User: The target is a pentapeptide repeat-containing protein, possibly just one domain of it: MSYADLSNANLSNADLWNANLKNINLSYANLSHAELGGAILSHADLNNTNLSNAELSWVSCWQDVRGLTIVTVQVDTRRSNNQISYVKEFDIWTTGCFQGTLEELRTSIEKTHKHNEKIRNRYYRVIDFILNEVAE

The starting design is a 72-residue minibinder: MRLTPERLDEIFQSMDEAIEERMPNVPPKEHAAELKAIAREFLEERGVPVKRVFFLFDDDGFIAQHALRFAN

Predicted starting complex, target first:
């Protein structure tokens, strides 16, 4: 199986909804404003790829995509399925099935844990840790 | 091999169990080395591509979080 080499390609505004981009080389490509919702990016190379304003809803399994700075933290070791991940290059946050901006994540935390200040503060400390780790 | 959130959760839970089982028998000055050994066993030897592993503690002294920076 050979992969497509789209390094340096101009794919701005491309419609790639549900596209199978497994193993594709997109390094240095321009995908600004592209529609990538539901795309499969397993083992794709996104090093230096421009994804400004790209739509990334329902993309999962970021951890095996190449060229990204990803931090994952298990927030509460006494509960399962309690991970926060941050993808620096796209400024997206994930937890469980959630994916979104920091503002959307904060809103979700406040809503979900409305009556548990200790858990909310733990999420906020984890977010601060992640932001400090990726700043370097 | 796909590194899904469910797979990561299984790994984190196994690490938690290993930490709870092994750390009480480790002298304090050897704690950092034992945590690194656990991380290598449950991550590196299982093909999880991590660059850095962090163990974070809350005010109660429990391991509260495992943080991974992936080596893509």
């Amino acid at each position: 199986m050979s992969y497509a080499d789209l390094s340096n390609a101009n794919l701005s505004n491309a419609d790639l909804w549900n596209a199978n981009l497994k193993n594709i080389n997109l390094s240095y490509a321009n995908l600004s404003h592209a529609e990538l919702g539901g795309a499969i990016l397993s083992h794709a190379d996104l090093n230096n790829t421009n994804l400004s304003n790209a739509e990334l809803s329902w993309v999962s399994c970021w951890q095996d995509v190449r060229g990204l700075t990803i931090v994952t933290v298990q927030v509460d070791t006494r509960r399962s399925n309690n991970q926060i991940s941050y993808v620096k290059e796209f400024d997206i946050w994930t937890t469980g099935c959630f994916q979104g901006t920091l503002e959307e994540l904060r809103t979700s935390i406040e809503k979900t844990h409305k009556h548990n200040e200790k858990i909310r503060n733990r999420y906020y400390r984890v977010i601060d840790f992640i932001l400090n780790e990726v700043a370097e | 091999m796909r590194l899904t959130p469910e797979r990561l959760d299984e790994i984190f839970q196994s690490m938690d169990e290993a930490i709870e089982e092994r750390m009480p028998n480790v002298p304090p000055k050897e704690h950092a080395a034992e945590l690194k050994a656990i991380a290598r066993e449950f991550l590196e030897e299982r093909g999880v591509p991590v660059k850095r592993v962090f163990f974070l503690f809350d005010d109660d002294g429990f391991i509260a979080q495992h943080a991974l920076r992936f080596a893509n």

How does it sit?

Reply: The binder's second strand pairs with a target strand, with binder A64, H66, L68 and F70 making backbone hydrogen bonds to target T77, Q74, T72 and I70. Binder F54, L56 and A67 lie against target F129, while R52 and R69 form salt bridges with target E133. The binder's first helix brings P5, D9, F12 and D16 to the surface around target Q74, T77 and Q83. All structures and binding effects here are computed estimates, untested by experiment.

User: How would you describe the impact of A64->E on binding?

Reply: Positive, most likely. Binder position 64 keeps its backbone bond to target T77, and the glutamate adds a salt bridge to target R122 that alanine cannot make. That charge pairing plausibly outweighs the loss of binder F12's contact with target T72 and D16's with target T77. This becomes the current lead.

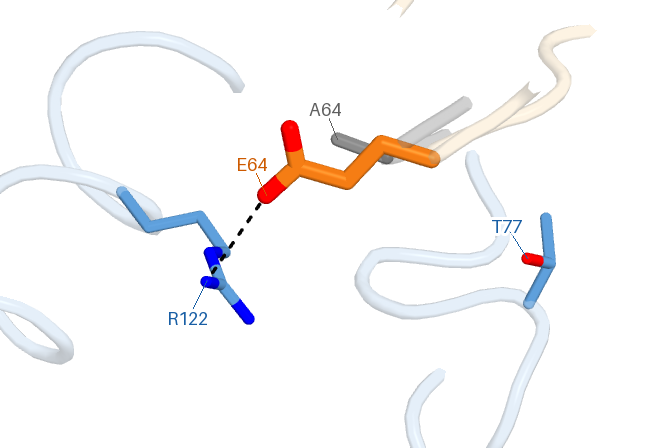
A64->E beside target T77 and R122, with the old side chain gray, the new one orange and target residues blue. Dashes in these pictures mark polar contacts in a single prediction; only those that persist from model to model count as bonds in the text.

User: I only have budget for candidates that improve binding. Does P5->Q/H66->Q qualify?

Reply: It doesn't; predicted binding falls sharply, with no reliable placement on the target. In the lead, binder P5's backbone bonds to target Q83, and H66 pairs with target Q74 and touches T77. Proline may help shape the start of the helix, but the two effects can't be separated here.

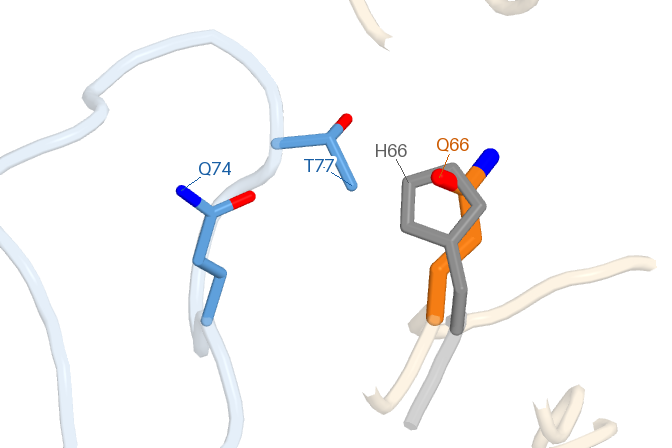
H66->Q with target Q74 and T77.

User: I'm worried T4->S/A67->R might wreck binding. Should I be?

Reply: Yes, binding is predicted to worsen greatly, and the binder's position becomes uncertain. Binder T4 normally touches target C61, and A67 fits against target V73 and F129. A long, charged arginine seems ill suited to that hydrophobic spot, though T4->S could contribute.

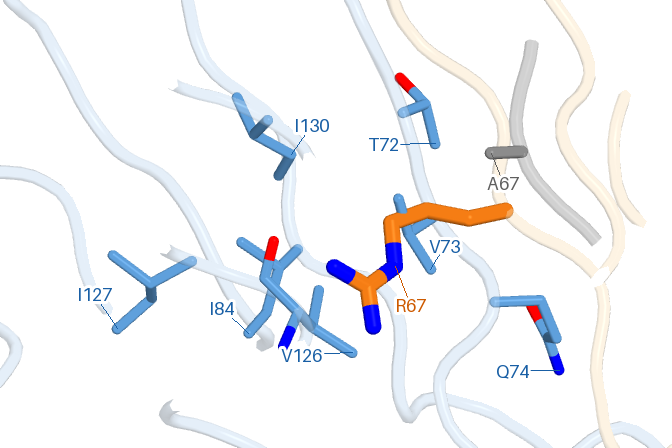
A67->R laid onto the lead's pose, among target V73, V126, I127 and I130.

User: What impact does D16->H/R69->Y have?

Reply: Strongly positive, most likely. Binder D16 only grazes target T77, whereas histidine rests against it. Binder R69 gives up salt bridges to target E133 and E136, and the tyrosine lies against target T69 and V71. An aromatic ring may cover this strand surface well enough to outweigh exposed charge pairs, although neither change is isolated. Binder F12 also regains target T72. Both changes join E64 in the current lead.

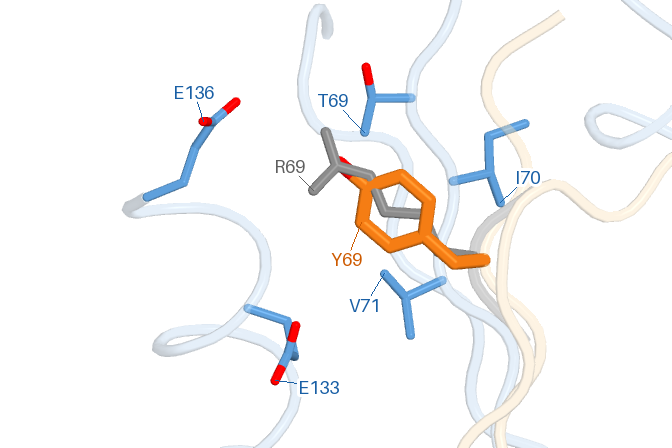
R69->Y with target T69, V71, E133 and E136.

User: Does N72->P earn a place in my budget?

Reply: It doesn't; predicted binding is flat. Binder N72 makes a backbone bond with target G67. Proline, which has no backbone NH, loses that bond but nestles against target G67, L68 and T69. The trade appears even, so N72 stays.

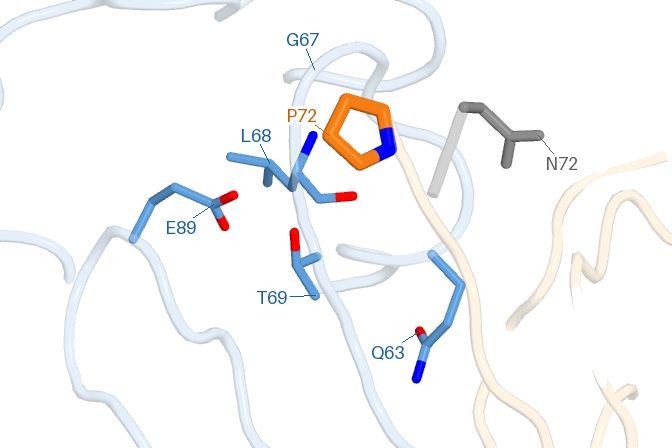
N72->P with target G67, L68 and T69.

User: Should I worry about P5->S/I63->K?

Reply: Yes, predicted binding is much worse, and no convincing complex forms. In the lead, binder P5 and I63 bond to target Q83 and T77 through their backbones, which the new residues could also do in principle. The contacts don't explain this, though altered local shape might.

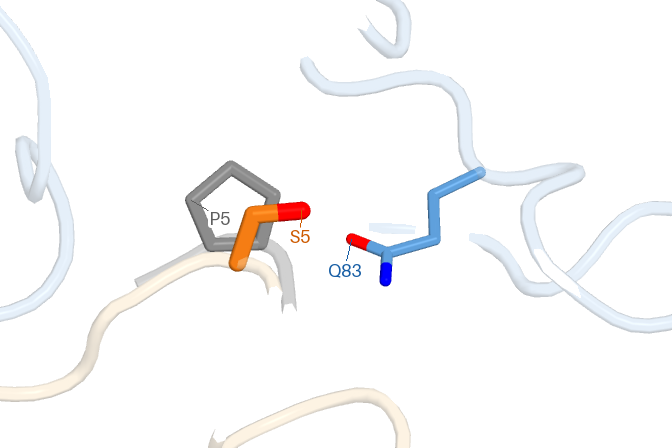
P5->S laid onto the lead's pose, beside target Q83.

User: How does L68->Y/F70->Y/N72->D affect binding?

Reply: Very negatively, most likely, with no dependable pose. These binder residues ordinarily make backbone bonds to target T72, I70 and G67, respectively, and F70's ring touches target Q63 and I70. Extra bulk, hydroxyls and charge may unsettle this end of the pairing, but no single change can be blamed.

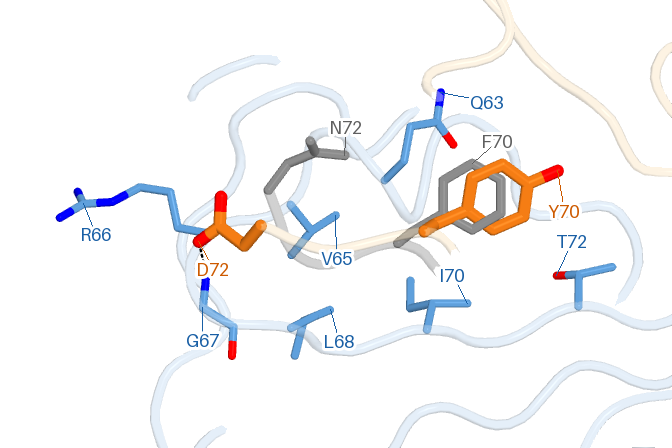
F70->Y and N72->D near target Q63, G67, I70 and T72.

User: Is M1->I/L8->F/A71->L worth paying for?

Reply: No; predicted binding drops steeply and the docking becomes unreliable. Binder M1 and A71 only brush target D64 and L68, while binder L8 sits against target Q63. Larger side chains at 8 and 71 might crowd the interface or the binder's own fold.

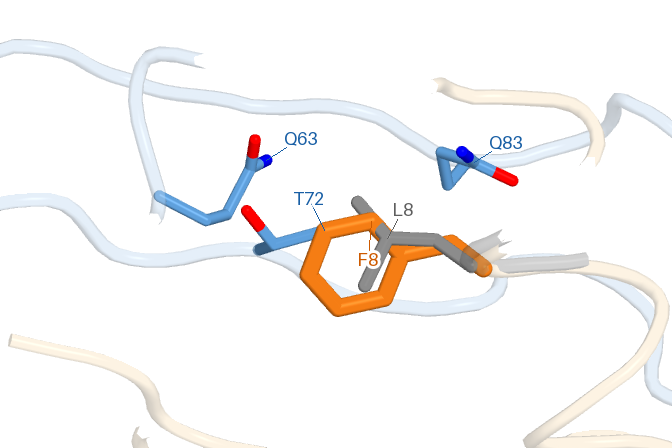
L8->F with target Q63, T72 and Q83.

User: Could F12->M/F70->M/A71->V wreck binding?

Reply: Yes, it is predicted to worsen greatly, although the binder still docks. Binder F12 spans target T72, Q74 and Q83, but methionine keeps only Q74. Binder M70 holds target I70 but loses Q63, and the new valine reaches target T69. Flexible methionines probably cover these surfaces less well than rings do. The lead stands.

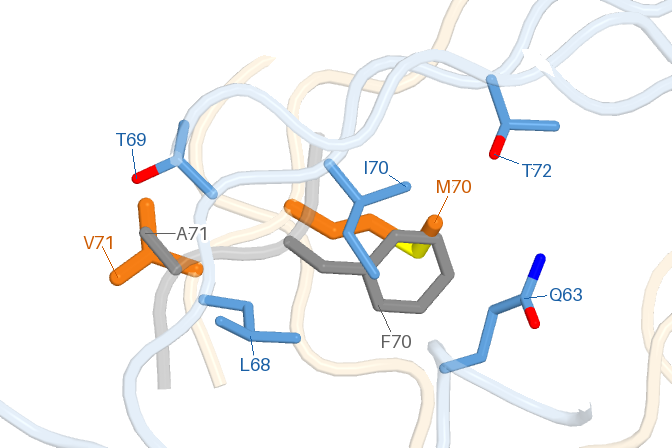
F70->M and A71->V with target Q63, T69 and I70.

User: How would you describe the impact of H16->S/Q65->S?

Reply: Negligible, most likely. Binder S16 scarcely reaches target T77. Binder S65 keeps its contact and hydrogen bond with target V75 but loses glutamine's reach to V73, Q74 and V126. Binder L56 now touches target V126, perhaps compensating. Neither change is kept.

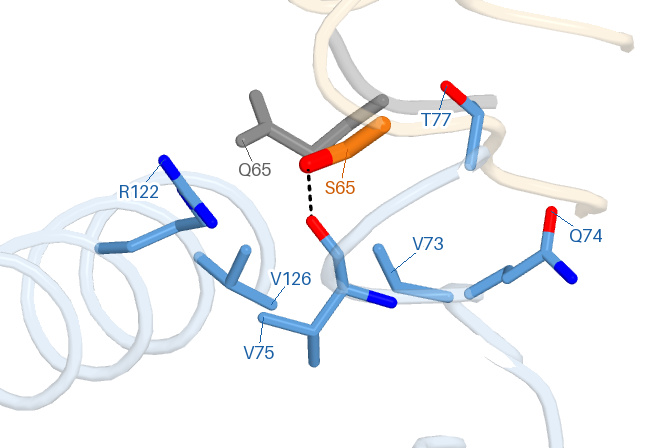
Q65->S with target V73, Q74, V75 and V126.

User: Does F12->P/L56->R/E64->D qualify as an improvement?

Reply: It doesn't; predicted binding plunges, leaving no credible pose. Each change carries a risk. Proline removes binder F12's ring and can break its helix, arginine puts charge where binder L56 meets target F129, and aspartate shortens binder E64's reach toward target R122 and R125, both salt-bridge partners in the current lead.

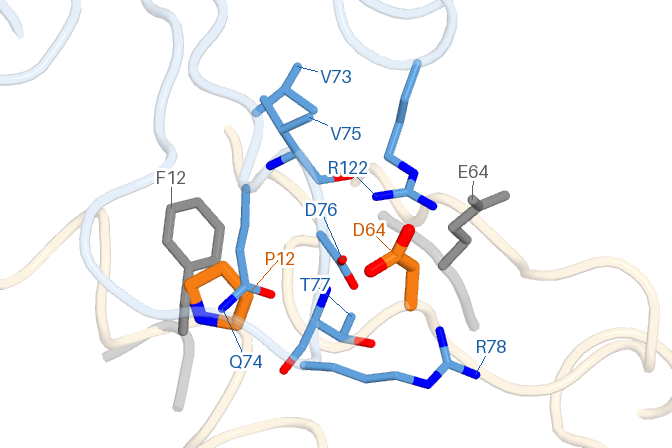
E64->D and F12->P laid onto the lead's pose, near target Q74, T77 and R122.

User: And should L3->A/F12->Y/E64->D worry me?

Reply: Yes, predicted binding is far weaker, with the placement unresolved. Alanine trims binder L3, which touches target Q63 and D64, and tyrosine adds a hydroxyl to binder F12's ring near target T72 and Q74. E64->D recurs, so reach to the target arginines may matter, but it again has company.

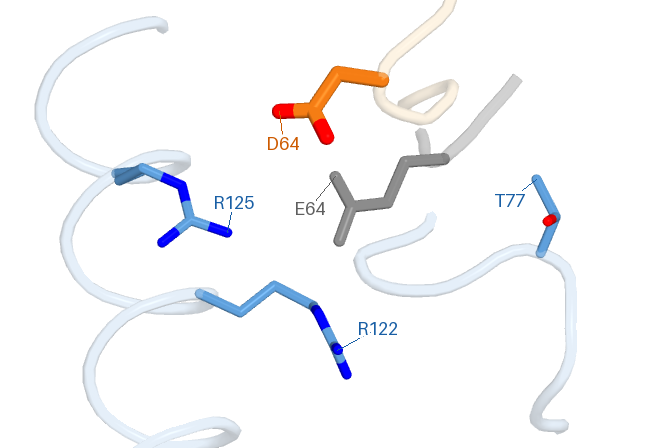
E64->D laid onto the lead's pose, with target T77, R122 and R125.

User: What is the impact of Q65->S alone?

Reply: Negligible, most likely. Serine again holds target V75 and binder L56 picks up target V126, while binder R52 loses its salt bridge to target E133. Q65 stays, though its length seems dispensable. Since adding H16->S also makes little difference, the earlier large gain may owe more to Y69 than to H16.

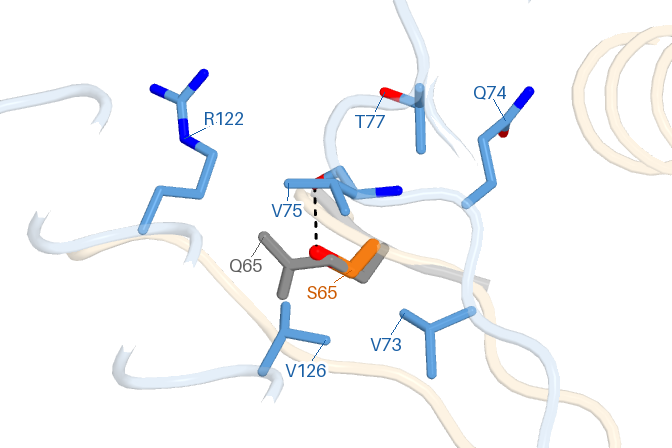
Q65->S beside target V73, V75 and V126.

User: Would I63->K/F70->Y be a good use of my budget?

Reply: No; predicted binding falls a long way, and the binder finds no settled position. Lysine adds charge beside binder I63's backbone bond to target T77, and tyrosine adds a hydroxyl where binder F70 meets target Q63 and I70. Both appear in earlier poor candidates, so either could be responsible.

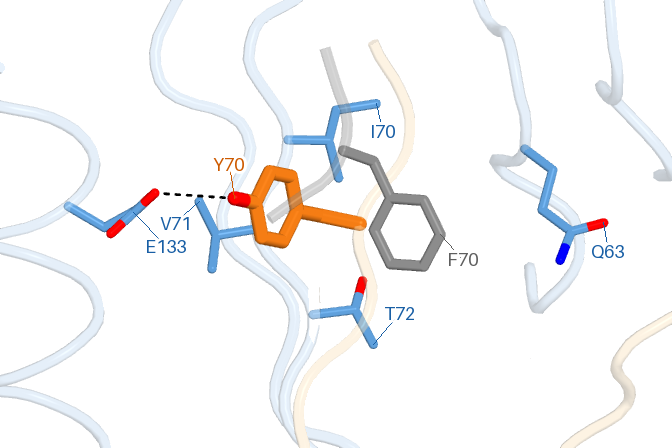
F70->Y with target Q63, I70 and T72.

User: I'm worried about E64->Q/H66->M/F70->N. Should I be?

Reply: Yes, binding is predicted to be much worse, even though the strand pairing survives. Binder Q64 still touches target R122 and hydrogen-bonds to R125, but the salt bridges are gone. M66 loses histidine's extra hydrogen bond to target Q74. N70 bonds to target Q63's backbone but gives up the ring's contacts with Q63 and I70. Backbone pairing alone appears insufficient.

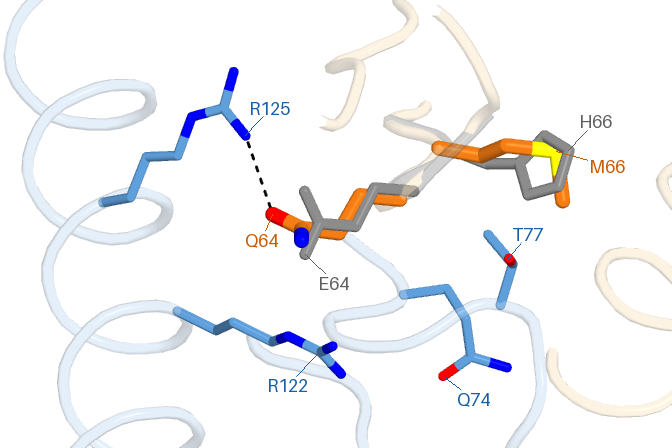
E64->Q and H66->M with target Q74, T77, R122 and R125.

User: How would you rate P5->S/H16->Y/L68->A?

Reply: Strongly negative, most likely, with no trustworthy docking. Binder H16 touches target T77, and tyrosine is bulkier there. Binder P5 and L68 bond through their backbones to target Q83 and T72, so contacts explain little. Alanine may weaken the strand, and every candidate lacking P5 fares badly, though always with other changes.

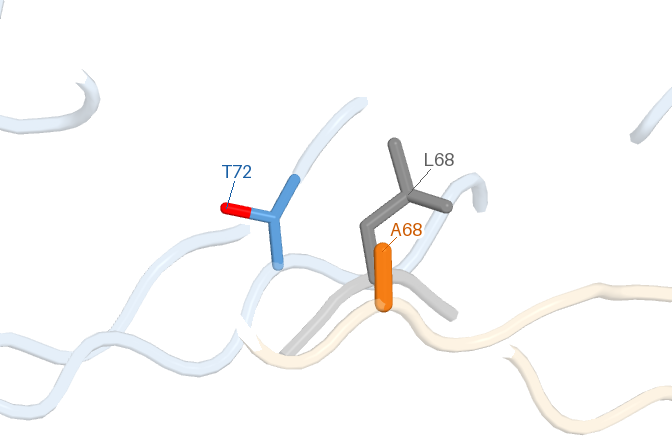
L68->A beside target T72.

User: Does D9->N/F57->Y/H66->Q qualify for my budget?

Reply: It qualifies; predicted binding goes up. Binder D9 touches target S80 and bonds to N81's backbone, whereas asparagine, able to donate as well as accept hydrogen bonds, engages target N81 and Q83. Binder position 57 has no consistent target contact either way, and Q66 preserves histidine's contacts with target Q74 and T77. N9 is the likeliest contributor, though it isn't isolated. Q66 is evidently tolerated here, which points to P5->Q in the earlier pairing. All three changes enter the current lead.

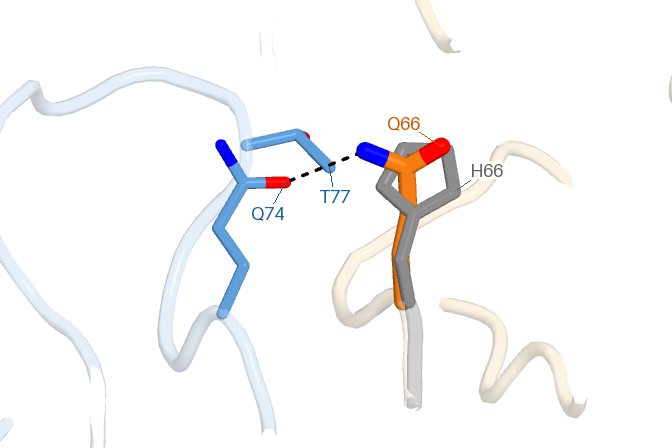
H66->Q beside target Q74 and T77.

User: Which design is best overall?

Reply: That one, carrying D9->N/D16->H/F57->Y/A64->E/H66->Q/R69->Y. It has a confidently modeled interface and is predicted to bind far better than the start.

Its sequence is: MRLTPERLNEIFQSMHEAIEERMPNVPPKEHAAELKAIAREFLEERGVPVKRVFFLYDDDGFIEQQALYFAN

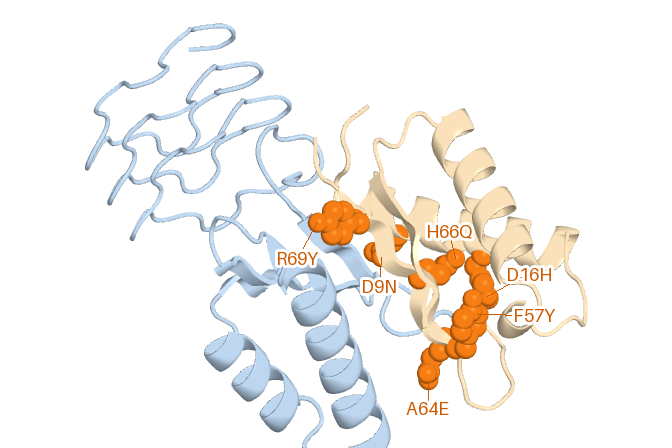
The final complex, with the target pale blue, the binder pale orange and side chains that differ from the start as orange spheres.

User: So what does this target want from a binder?

Reply: The predictions favor a strand that pairs with target I70 through T77 using binder positions 64 to 70. The clearest side-chain preference is glutamate at 64, facing target R122 and R125. Along that strand they also favor a hydrogen-bonding residue at 66 for target Q74, a small one at 67 against target V73 and F129, tyrosine at 69 over target T69 and V71, and phenylalanine at 70 against target Q63 and I70. Around it, they favor keeping binder P5, F12 and the hydrophobic F54 and L56 beside target F129, with an amide at 9 for target N81 and Q83. Serine at 16 or 65 and proline at 72 appear neutral.

They disfavor charge against the target's F129 patch, shortening or neutralizing binder E64, and replacing binder P5, I63, L68 or the rings at 12 and 70. Those cautions all come from combined changes, so each is an inference.